The target is a T9SS type A sorting domain-containing protein from Bacteroidota.

Target sequence: MANSNLLISGSKPKNTVPELYTRTINIDNSVQVYPNPVTNNKFIVQFNQLEQGNYTIQLIDVAGRPVLQKQVNVSGDNQTQDINVNALSARGVYLVKVTDHNKKSVFSTKIVVQ

Starting nanobody (both chains numbered sequentially): QVQLQESGGGLVQAGGSLRLSCAASGNISGILYAGWYRQAPGKERELVAGIFSDGFTIYADSVKGRFTISRDNAKNTVYLQMNSLKPEDTAVYYCAVMLDIDWSPPSGYHYWGQGTQVTVSS

Predicted complex (target, then binder):
């Protein structure tokens, strides 16, 4: 499931241990976010051999407001960053963005916080 | 470098329908999220409906069953079909988008349109 080299195909997967749905979307898979939905007030951002440097993880509500931000130094190896969402005022859908030190977005996705 | 143009607003009688369009232009890598928001006089801007690149949709409780959000990825256009309109739906309607890959600061913020007026008379 969390294998960074898997290709994702164009239909949405279902299940808690998702069946792999293979389509080419992002070959490098250098950033992964799980679980989704978030059910225990924590999700993990996993970095898989992303170019080393300083990155910023942002959680953004659907109104475009950043509600959580975490800076992380990525070593270039595999590493994880826990993101605690206990303090969010609302449950629902959020957007995760990861940006590099030049403020380029290298990853974005939807998450559901339950 | 992204511009949003709303259209389709206007004056309509209660029970009528309108279809809003939001055309995105400029350097668009892909739309991760698009939403319709509204602001009535004396009220805060509120989410009406949103749609994600995977087709997942969200709706405000006040519009469920009456409004439908959709998107045409080939045209980079987002639509809001508004049926069974009520005077309480009177507001300026704004579209907003967030791109999946974006070089524009600030990171993570939406691009916003200028708004289109919807007025529902009794």
């Amino acid at each position: 499931m969390a294998n960074s080299n898997l290709l994702i195909s164009g239909s949405k997967p279902k299940n808690t241990v998702p069946e792999l749905y293979t389509r080419t979307i992002n070959i490098d898979n250098s950033v992964q976010v799980y679980p989704n939905p978030v059910t225990n007030n924590k999700f993990i951002v996993q970095f898989n051999q992303l170019e080393q440097g300083n990155y910023t993880i942002q959680l953004i509500d659907v109104a475009g407001r950043p509600v959580l931000q975490k800076q992380v130094n990525v070593s270039g190896d595999n590493q994880t960053q826990d993101i605690n969402v206990n303090a969010l005022s609302a449950r629902g859908v959020y957007l995760v963005k990861v940006t590099d030190h030049n403020k380029k977005s290298v990853f974005s996705t939807k998450i559901v916080v339950q | 470098q992204v511009q949003l143009q709303e259209s389709g607003g206007g004056l309509v009688q209660a029970g009528g329908s309108l279809r809003l369009s939001c055309a995105a232009s400029g350097n668009i890598s892909g739309i991760l999220y698009a939403g319709w928001y509204r602001q009535a006089p004396g009220k805060e801007r509120e989410l009406v409906a949103g749609i994600f690149s995977d087709g997942f949709t969200i709706y405000a409780d006040s519009v469920k069953g009456r409004f439908t959000i959709s998107r045409d990825n080939a045209k980079n256009t987002v639509y809001l079909q508004m049926n069974s309109l009520k005077p309480e739906d009177t507001a300026v309607y704004y579209c907003a988008v967030m791109l999946d890959i974006d070089w524009s600061p600030p990171s993570g913020y939406h691009y916003w349109g200028q708004g289109t007026q919807v007025t529902v008379s009794s």

All structures and binding outcomes here are computed predictions, not assay measurements.

## Variant 1

M98F and S107D alter the binder's CDR3, where Met98 rests on target Ile60, Leu95 and Lys97, and Ser107 makes no lasting contact. If the binder carried both replacements, would binding get stronger?

Yes, predicted binding strengthens, and this variant becomes the parent, the design to build on and beat. Phe98 keeps the same partners, Asp107 stays free, and binder Leu99 loses a backbone hydrogen bond to target Lys97. The ring may fill this largely nonpolar patch better, though neither replacement is tested alone.

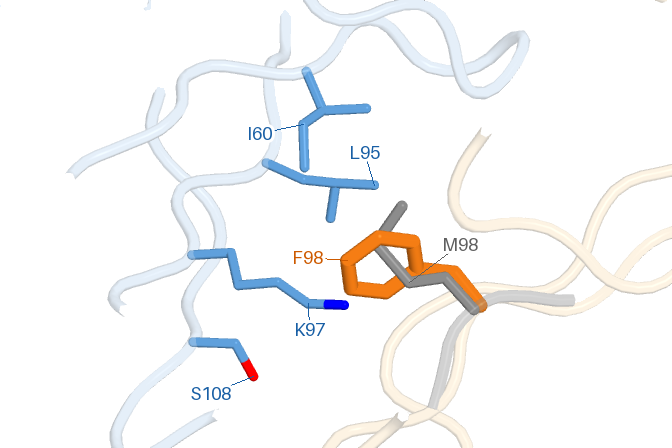
M98F beside target Ile60, Leu95, Lys97 and Ser108, with the old side chain gray, the new orange and the target's residues blue. Throughout, dashed lines are the polar contacts of just the one model drawn; the text follows the consensus of the predictions, so the two can differ.

## Variant 2

W103D replaces a CDR3 tryptophan lying against target Lys104. Is binding enhanced?

Yes, it is predicted to be enhanced, and W103D is kept. Asp103 still touches Lys104 and adds a salt bridge, so charge pairing probably helps. Binder Leu99 also gains a backbone hydrogen bond to target Ser108.

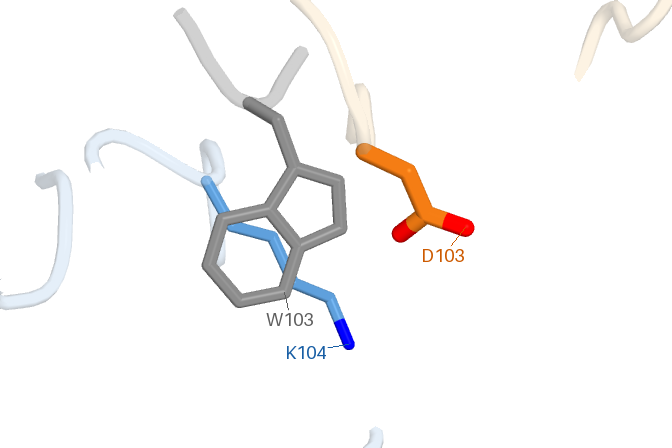
W103D beside target Lys104, with the old binder overlaid on the new pose.

## Variant 3

Y33L replaces a CDR1 ring touching target Val62 and Leu95; D100N alters a CDR3 residue with a backbone hydrogen bond to target Ser108. Is binding impaired?

Yes, severely in the prediction, so the parent stays. Leu33 only grazes Leu95, while Asn100 bonds to target Ser105 and Ser108. Binder Leu47 reaches Val62, but binder Leu99 and His110 lose hydrogen bonds. Lost aromatic packing is a plausible cause.

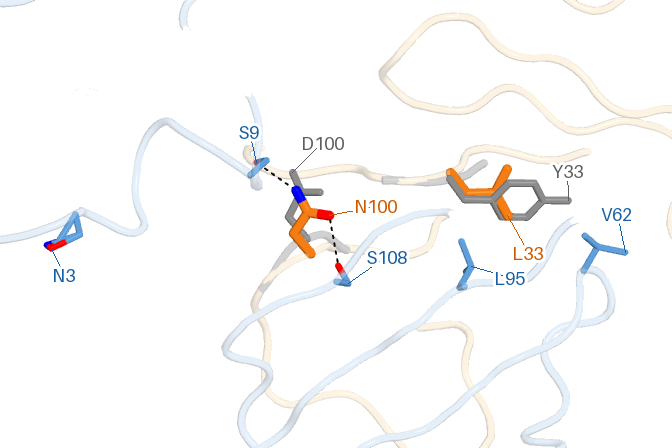
D100N and Y33L with target Val62, Leu95 and Ser108.

## Variant 4

F56Y alters a CDR2 ring contacting target Val93 and Lys110, and D100Q changes the residue bonded to target Ser108. Would this be a stronger or a weaker candidate?

Neither; predicted binding seems equivalent, and the parent is retained. Tyr56 touches only Val93. Gln100 keeps the bond, probably because a backbone interaction depends little on the side chain.

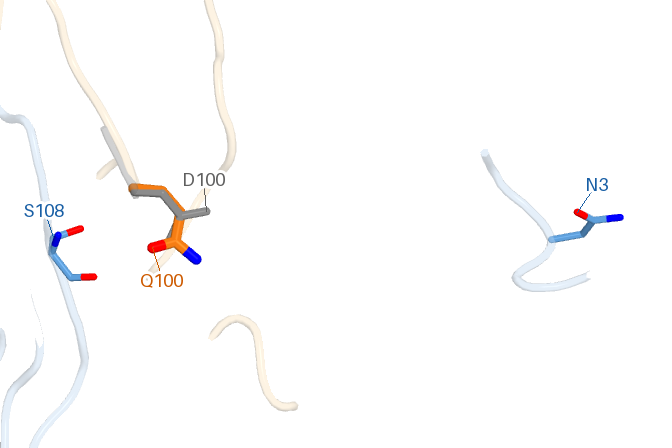
D100Q with target Asn3 and Ser108.

## Variant 5

D102Y and Y109F lie in CDR3. Asp102 pairs backbones with target Ser105, while Tyr109 hydrogen-bonds to target Gln58 and contacts it, Ile60, Pro66 and Lys97. Should this be considered a gain-of-binding variant?

No, it loses much of its predicted binding and is dropped. Tyr102 has no stable partner, Phe109 merely brushes target Gly64, and binder Leu99 and His110 lose hydrogen bonds. The loop seems to loosen, though this pair cannot show which replacement is responsible.

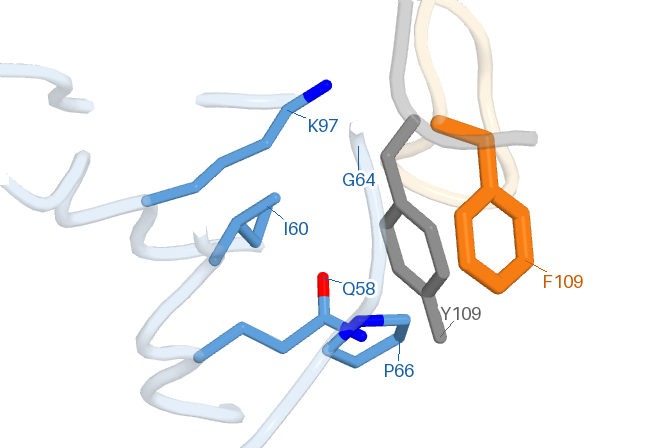
Y109F with target Gln58, Ile60, Gly64, Pro66 and Lys97.

## Variant 6

L32G removes a CDR1 side chain resting on target Leu95, Ser108 and Thr109; I58L reshapes a CDR2 contact with target Val62. With both, would binding get stronger?

No, it is predicted to weaken greatly, and the parent stands. No reliable pose emerges. Glycine may sacrifice packing and make CDR1 too flexible, although I58L could contribute.

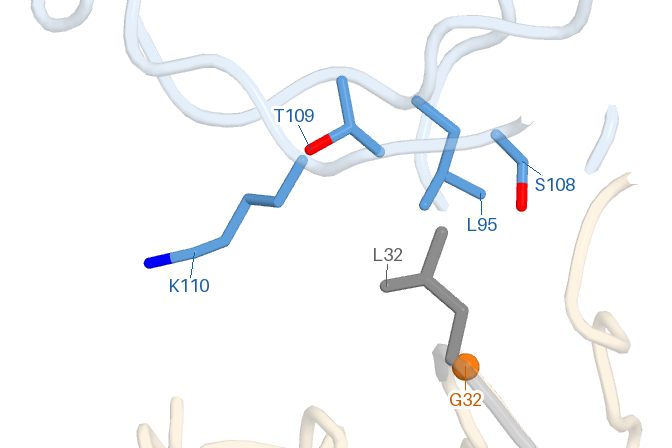
L32G overlaid on the parent's pose, with target Leu95, Ser108 and Thr109.

## Variant 7

D100L and H110F make CDR3 more hydrophobic. Asp100 has its backbone bond to target Ser108; His110 hydrogen-bonds to the backbone of target Val62 and Gly64 and touches the latter. Is binding enhanced?

Yes, modelled binding improves, making this the parent. Leu100 keeps the bond, Phe110 covers target Val62, Ala63, Gly64 and Leu95, and binder Pro106 meets target Lys103. Broader nonpolar packing may outweigh histidine's hydrogen bonds, but the gain belongs to the pair.

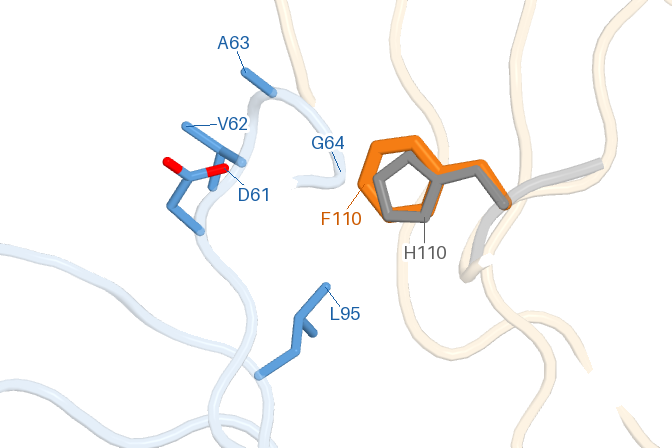
H110F with target Val62, Ala63, Gly64 and Leu95.

## Variant 8

F52D replaces a CDR2 ring lying on target Val93, Leu95 and Lys110, while F110L shrinks the ring just introduced. Is binding impaired?

Yes, predicted binding falls sharply, and both are discarded. The model cannot place the binder with confidence. A charge facing nonpolar residues and a smaller side chain at binder position 110 could each be costly.

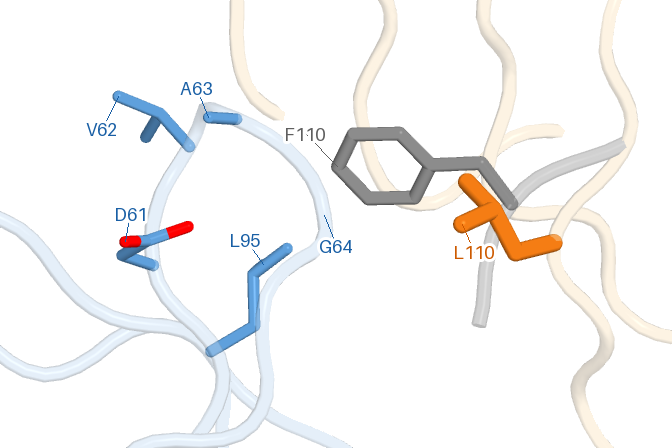
F110L overlaid on the parent's pose, with target Val62, Ala63, Gly64 and Leu95.

## Variant 9

F98E and I101G affect CDR3, where Phe98 contacts target Ile60, Leu95, Lys97 and Ser108, and Ile101 contacts target Val106. Is this candidate stronger or weaker?

Much weaker, the prediction suggests, so the parent remains. Glu98 touches Leu95 and forms a salt bridge with Lys97, but Gly101 only skims the target. The pose shifts: binder Leu47 meets target Val62, while binder Leu100, Asp102 and Pro106 lose interactions. The charge pair apparently cannot repay the lost packing and backbone bonds.

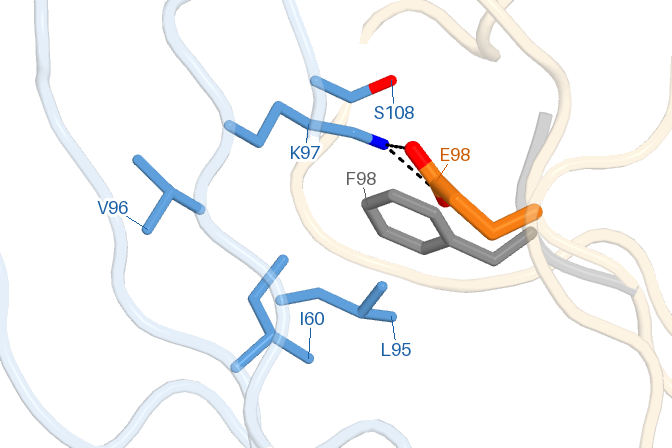
F98E with target Ile60, Leu95, Lys97 and Ser108.

## Variant 10

F56T and I58K replace CDR2 residues touching target Val93 and Val62, respectively. Does this count as a gain of binding?

No, the computed loss is large, and neither is kept. No dependable pose is found; the two valines probably favor hydrophobic partners over a short polar residue and a charged one.

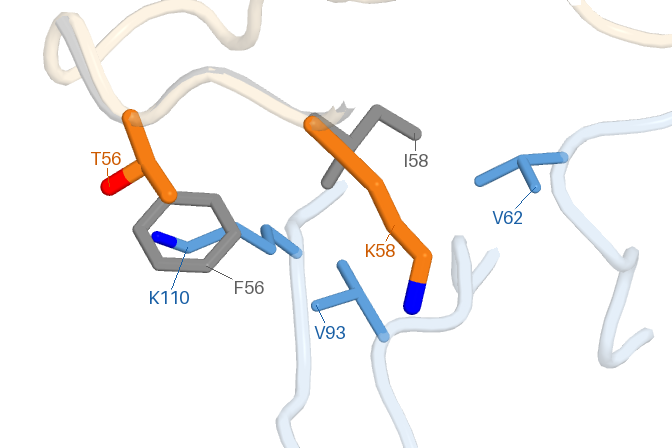
F56T and I58K overlaid on the parent's pose, with target Val62, Val93 and Lys110.

## Variant 11

F52M replaces the ring on target Val93, Leu95 and Lys110; P105R changes a CDR3 proline without lasting contacts. Would these make binding stronger?

No, predicted binding weakens greatly, leaving the parent in place. The pose is uncertain. Methionine may lack the needed flat surface, or losing proline may relax the loop.

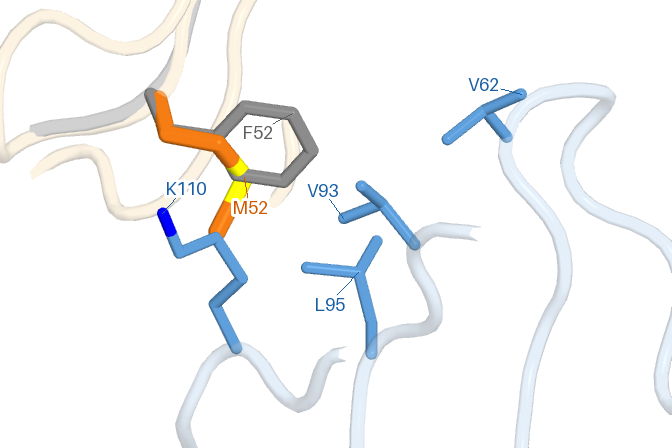
F52M overlaid on the parent's pose, with target Val93, Leu95 and Lys110.

## Variant 12

F98Y and F110T alter two CDR3 rings that share target Leu95. Is binding enhanced?

No, it is greatly diminished in the model, and the variant is set aside. Its contacts cannot be assigned reliably, but hydroxyl groups may suit this nonpolar surface poorly.

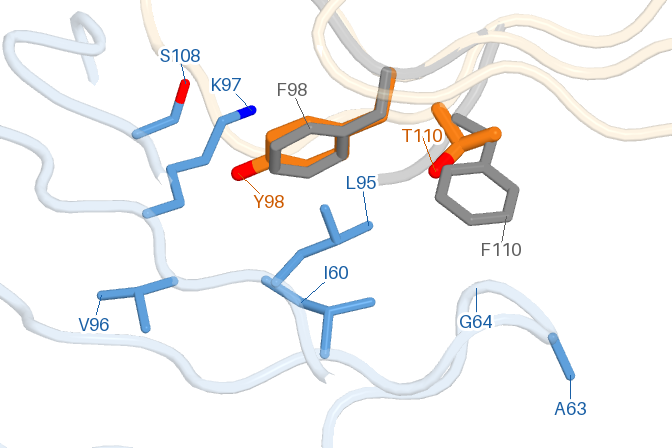
F98Y and F110T overlaid on the parent's pose, with target Ile60, Gly64, Leu95 and Lys97.

## Variant 13

N27R changes a CDR1 residue with no stable partner, and F52L replaces the ring over target Val93, Leu95 and Lys110. Is binding impaired?

Yes, heavily by prediction, so the parent continues. No trustworthy pose results. Hydrophobicity alone may not suffice at binder position 52, though the arginine's effect is unknown.

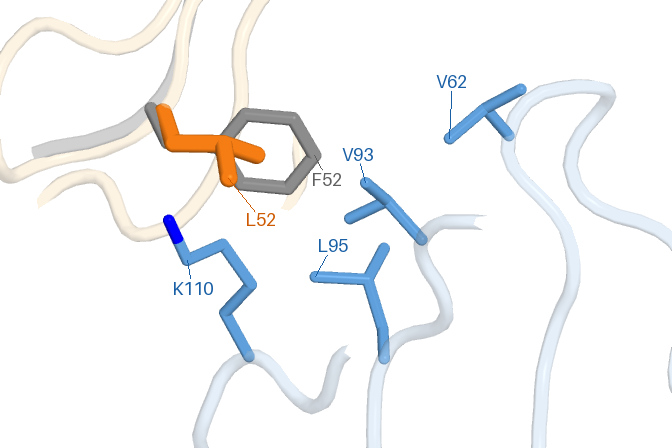
F52L overlaid on the parent's pose, with target Val93, Leu95 and Lys110.

## Variant 14

F52W enlarges that same ring, and D102E lengthens the residue pairing backbones with target Ser105. Would this candidate be stronger or weaker?

Far weaker, the model indicates, and it is not adopted. Its placement is unresolved. Tryptophan may be too bulky, or glutamate may disturb CDR3.

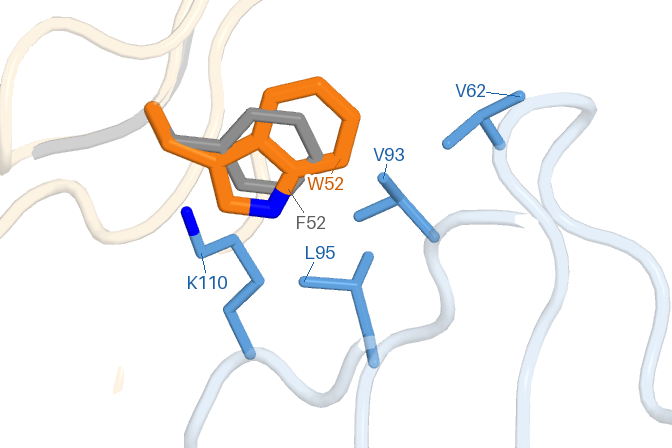
F52W overlaid on the parent's pose, with target Val93, Leu95 and Lys110.

## Variant 15

F52H makes the ring facing target Val93 and Leu95 polar; D102S shortens the partner of target Ser105. Is this a gain-of-binding variant?

No, predicted binding drops steeply, and the parent holds. With no convincing pose, poorer nonpolar packing and an altered CDR3 shape both remain possible causes.

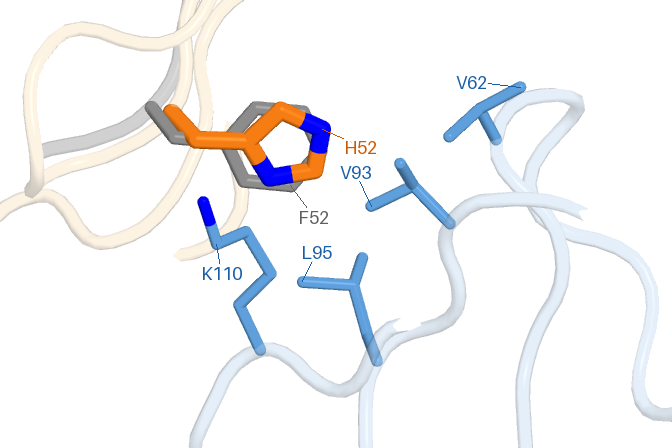
F52H overlaid on the parent's pose, with target Val93, Leu95 and Lys110.

## Variant 16

G30S changes a CDR1 residue without lasting contacts. Y109F removes the hydroxyl bonded to target Gln58 from a ring touching Gln58, Ile60 and Pro66. If the binder carried both, would binding strengthen?

Yes, it is predicted to, and this becomes the parent. Phe109 retains the packing without the hydrogen bond, and Ser30 stays free, so the contacts do not explain the gain. The result does cast suspicion on D102Y in variant 5, although that parent differs.

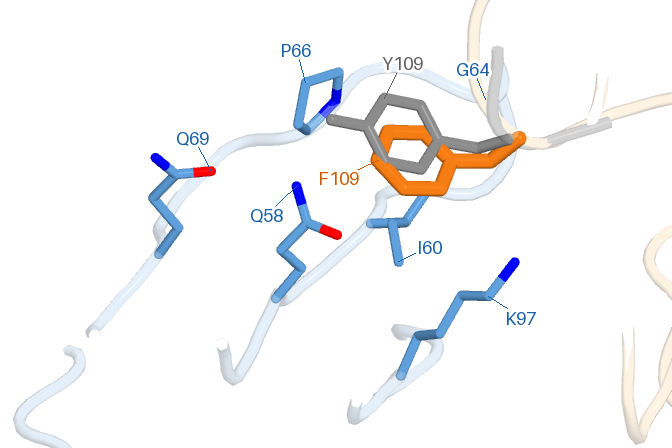
Y109F with target Gln58, Ile60 and Pro66.

## Variant 17

F98Y adds a hydroxyl to the ring on target Ile60, Leu95, Lys97 and Ser108. D102Y replaces an aspartate now just grazing target Lys97 and Ser105. Is binding enhanced?

No, computed binding is much diminished, and neither is retained. Tyr98 hydrogen-bonds to Ser108 but leaves Ile60 and Lys97, Tyr102 finds no steady partner, and binder Tyr33 loses Leu95. The hydroxyl may displace the ring, or Asp102 may support the loop's shape.

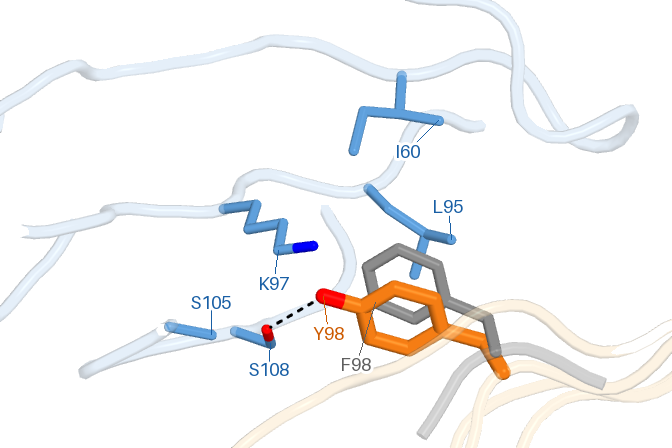
F98Y with target Ile60, Leu95, Lys97 and Ser108.

## Variant 18

L100I alters the residue bonded to target Ser108; F110Y adds a hydroxyl to the ring covering target Val62, Ala63, Gly64 and Leu95. Is binding impaired?

Yes, the predicted loss is large, and the parent stays. No reliable pose appears. Burying the hydroxyl may be costly, or isoleucine's branching may strain the backbone.

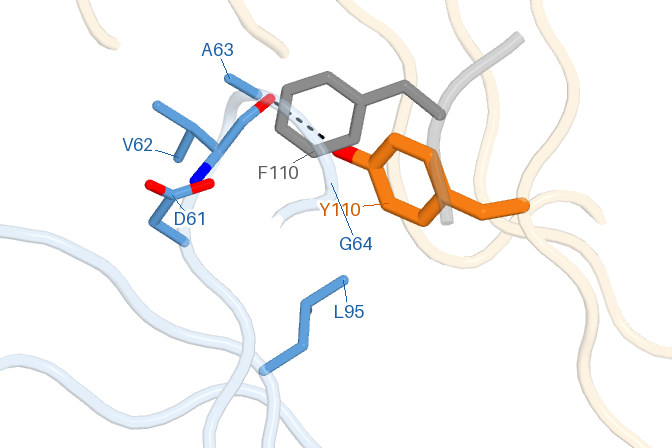
F110Y with target Val62, Ala63, Gly64 and Leu95.

## What this target wants

The best design is variant 16: QVQLQESGGGLVQAGGSLRLSCAASGNISSILYAGWYRQAPGKERELVAGIFSDGFTIYADSVKGRFTISRDNAKNTVYLQMNSLKPEDTAVYYCAVFLLIDDSPPDGFFYWGQGTQVTVSS

It carries G30S, M98F, D100L, W103D, S107D, Y109F and H110F, and is predicted to bind far better than the start.

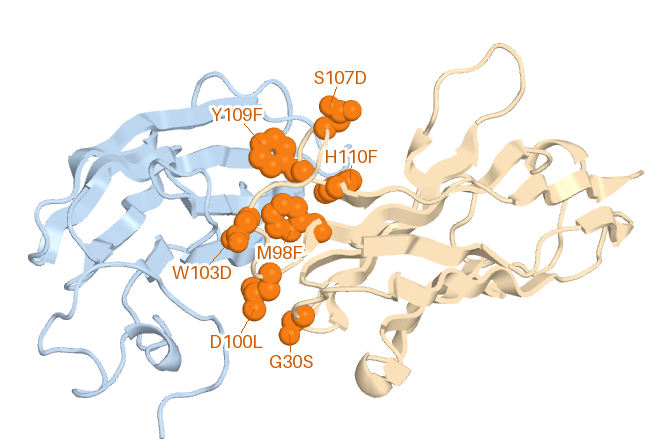
The final complex, target pale blue and binder pale orange, with side chains that differ from the start as orange spheres.

The predictions favor hydrophobic coverage of target Ile60, Val62, Val93 and Leu95. Binder Phe52, Phe98 and Phe110 surround Leu95, supported by aliphatic Leu32 and Ile58 and aromatic Tyr33, Phe56 and Phe109. Acidic binder residues suit the nearby lysines: Asp54 pairs with target Lys110, and Asp103 lies against target Lys104, though its salt bridge is absent from the final model. Binder Tyr37 hydrogen-bonds to the backbone of target Val62, and binder position 100 keeps its backbone bond to target Ser108 with several different side chains.

The predictions disfavor shrinking the central hydrophobic residues, adding charges or hydroxyls to the three central phenylalanines, and replacing binder Phe52 or Asp102. These cautions come from paired replacements, so each residue's individual role remains an inference.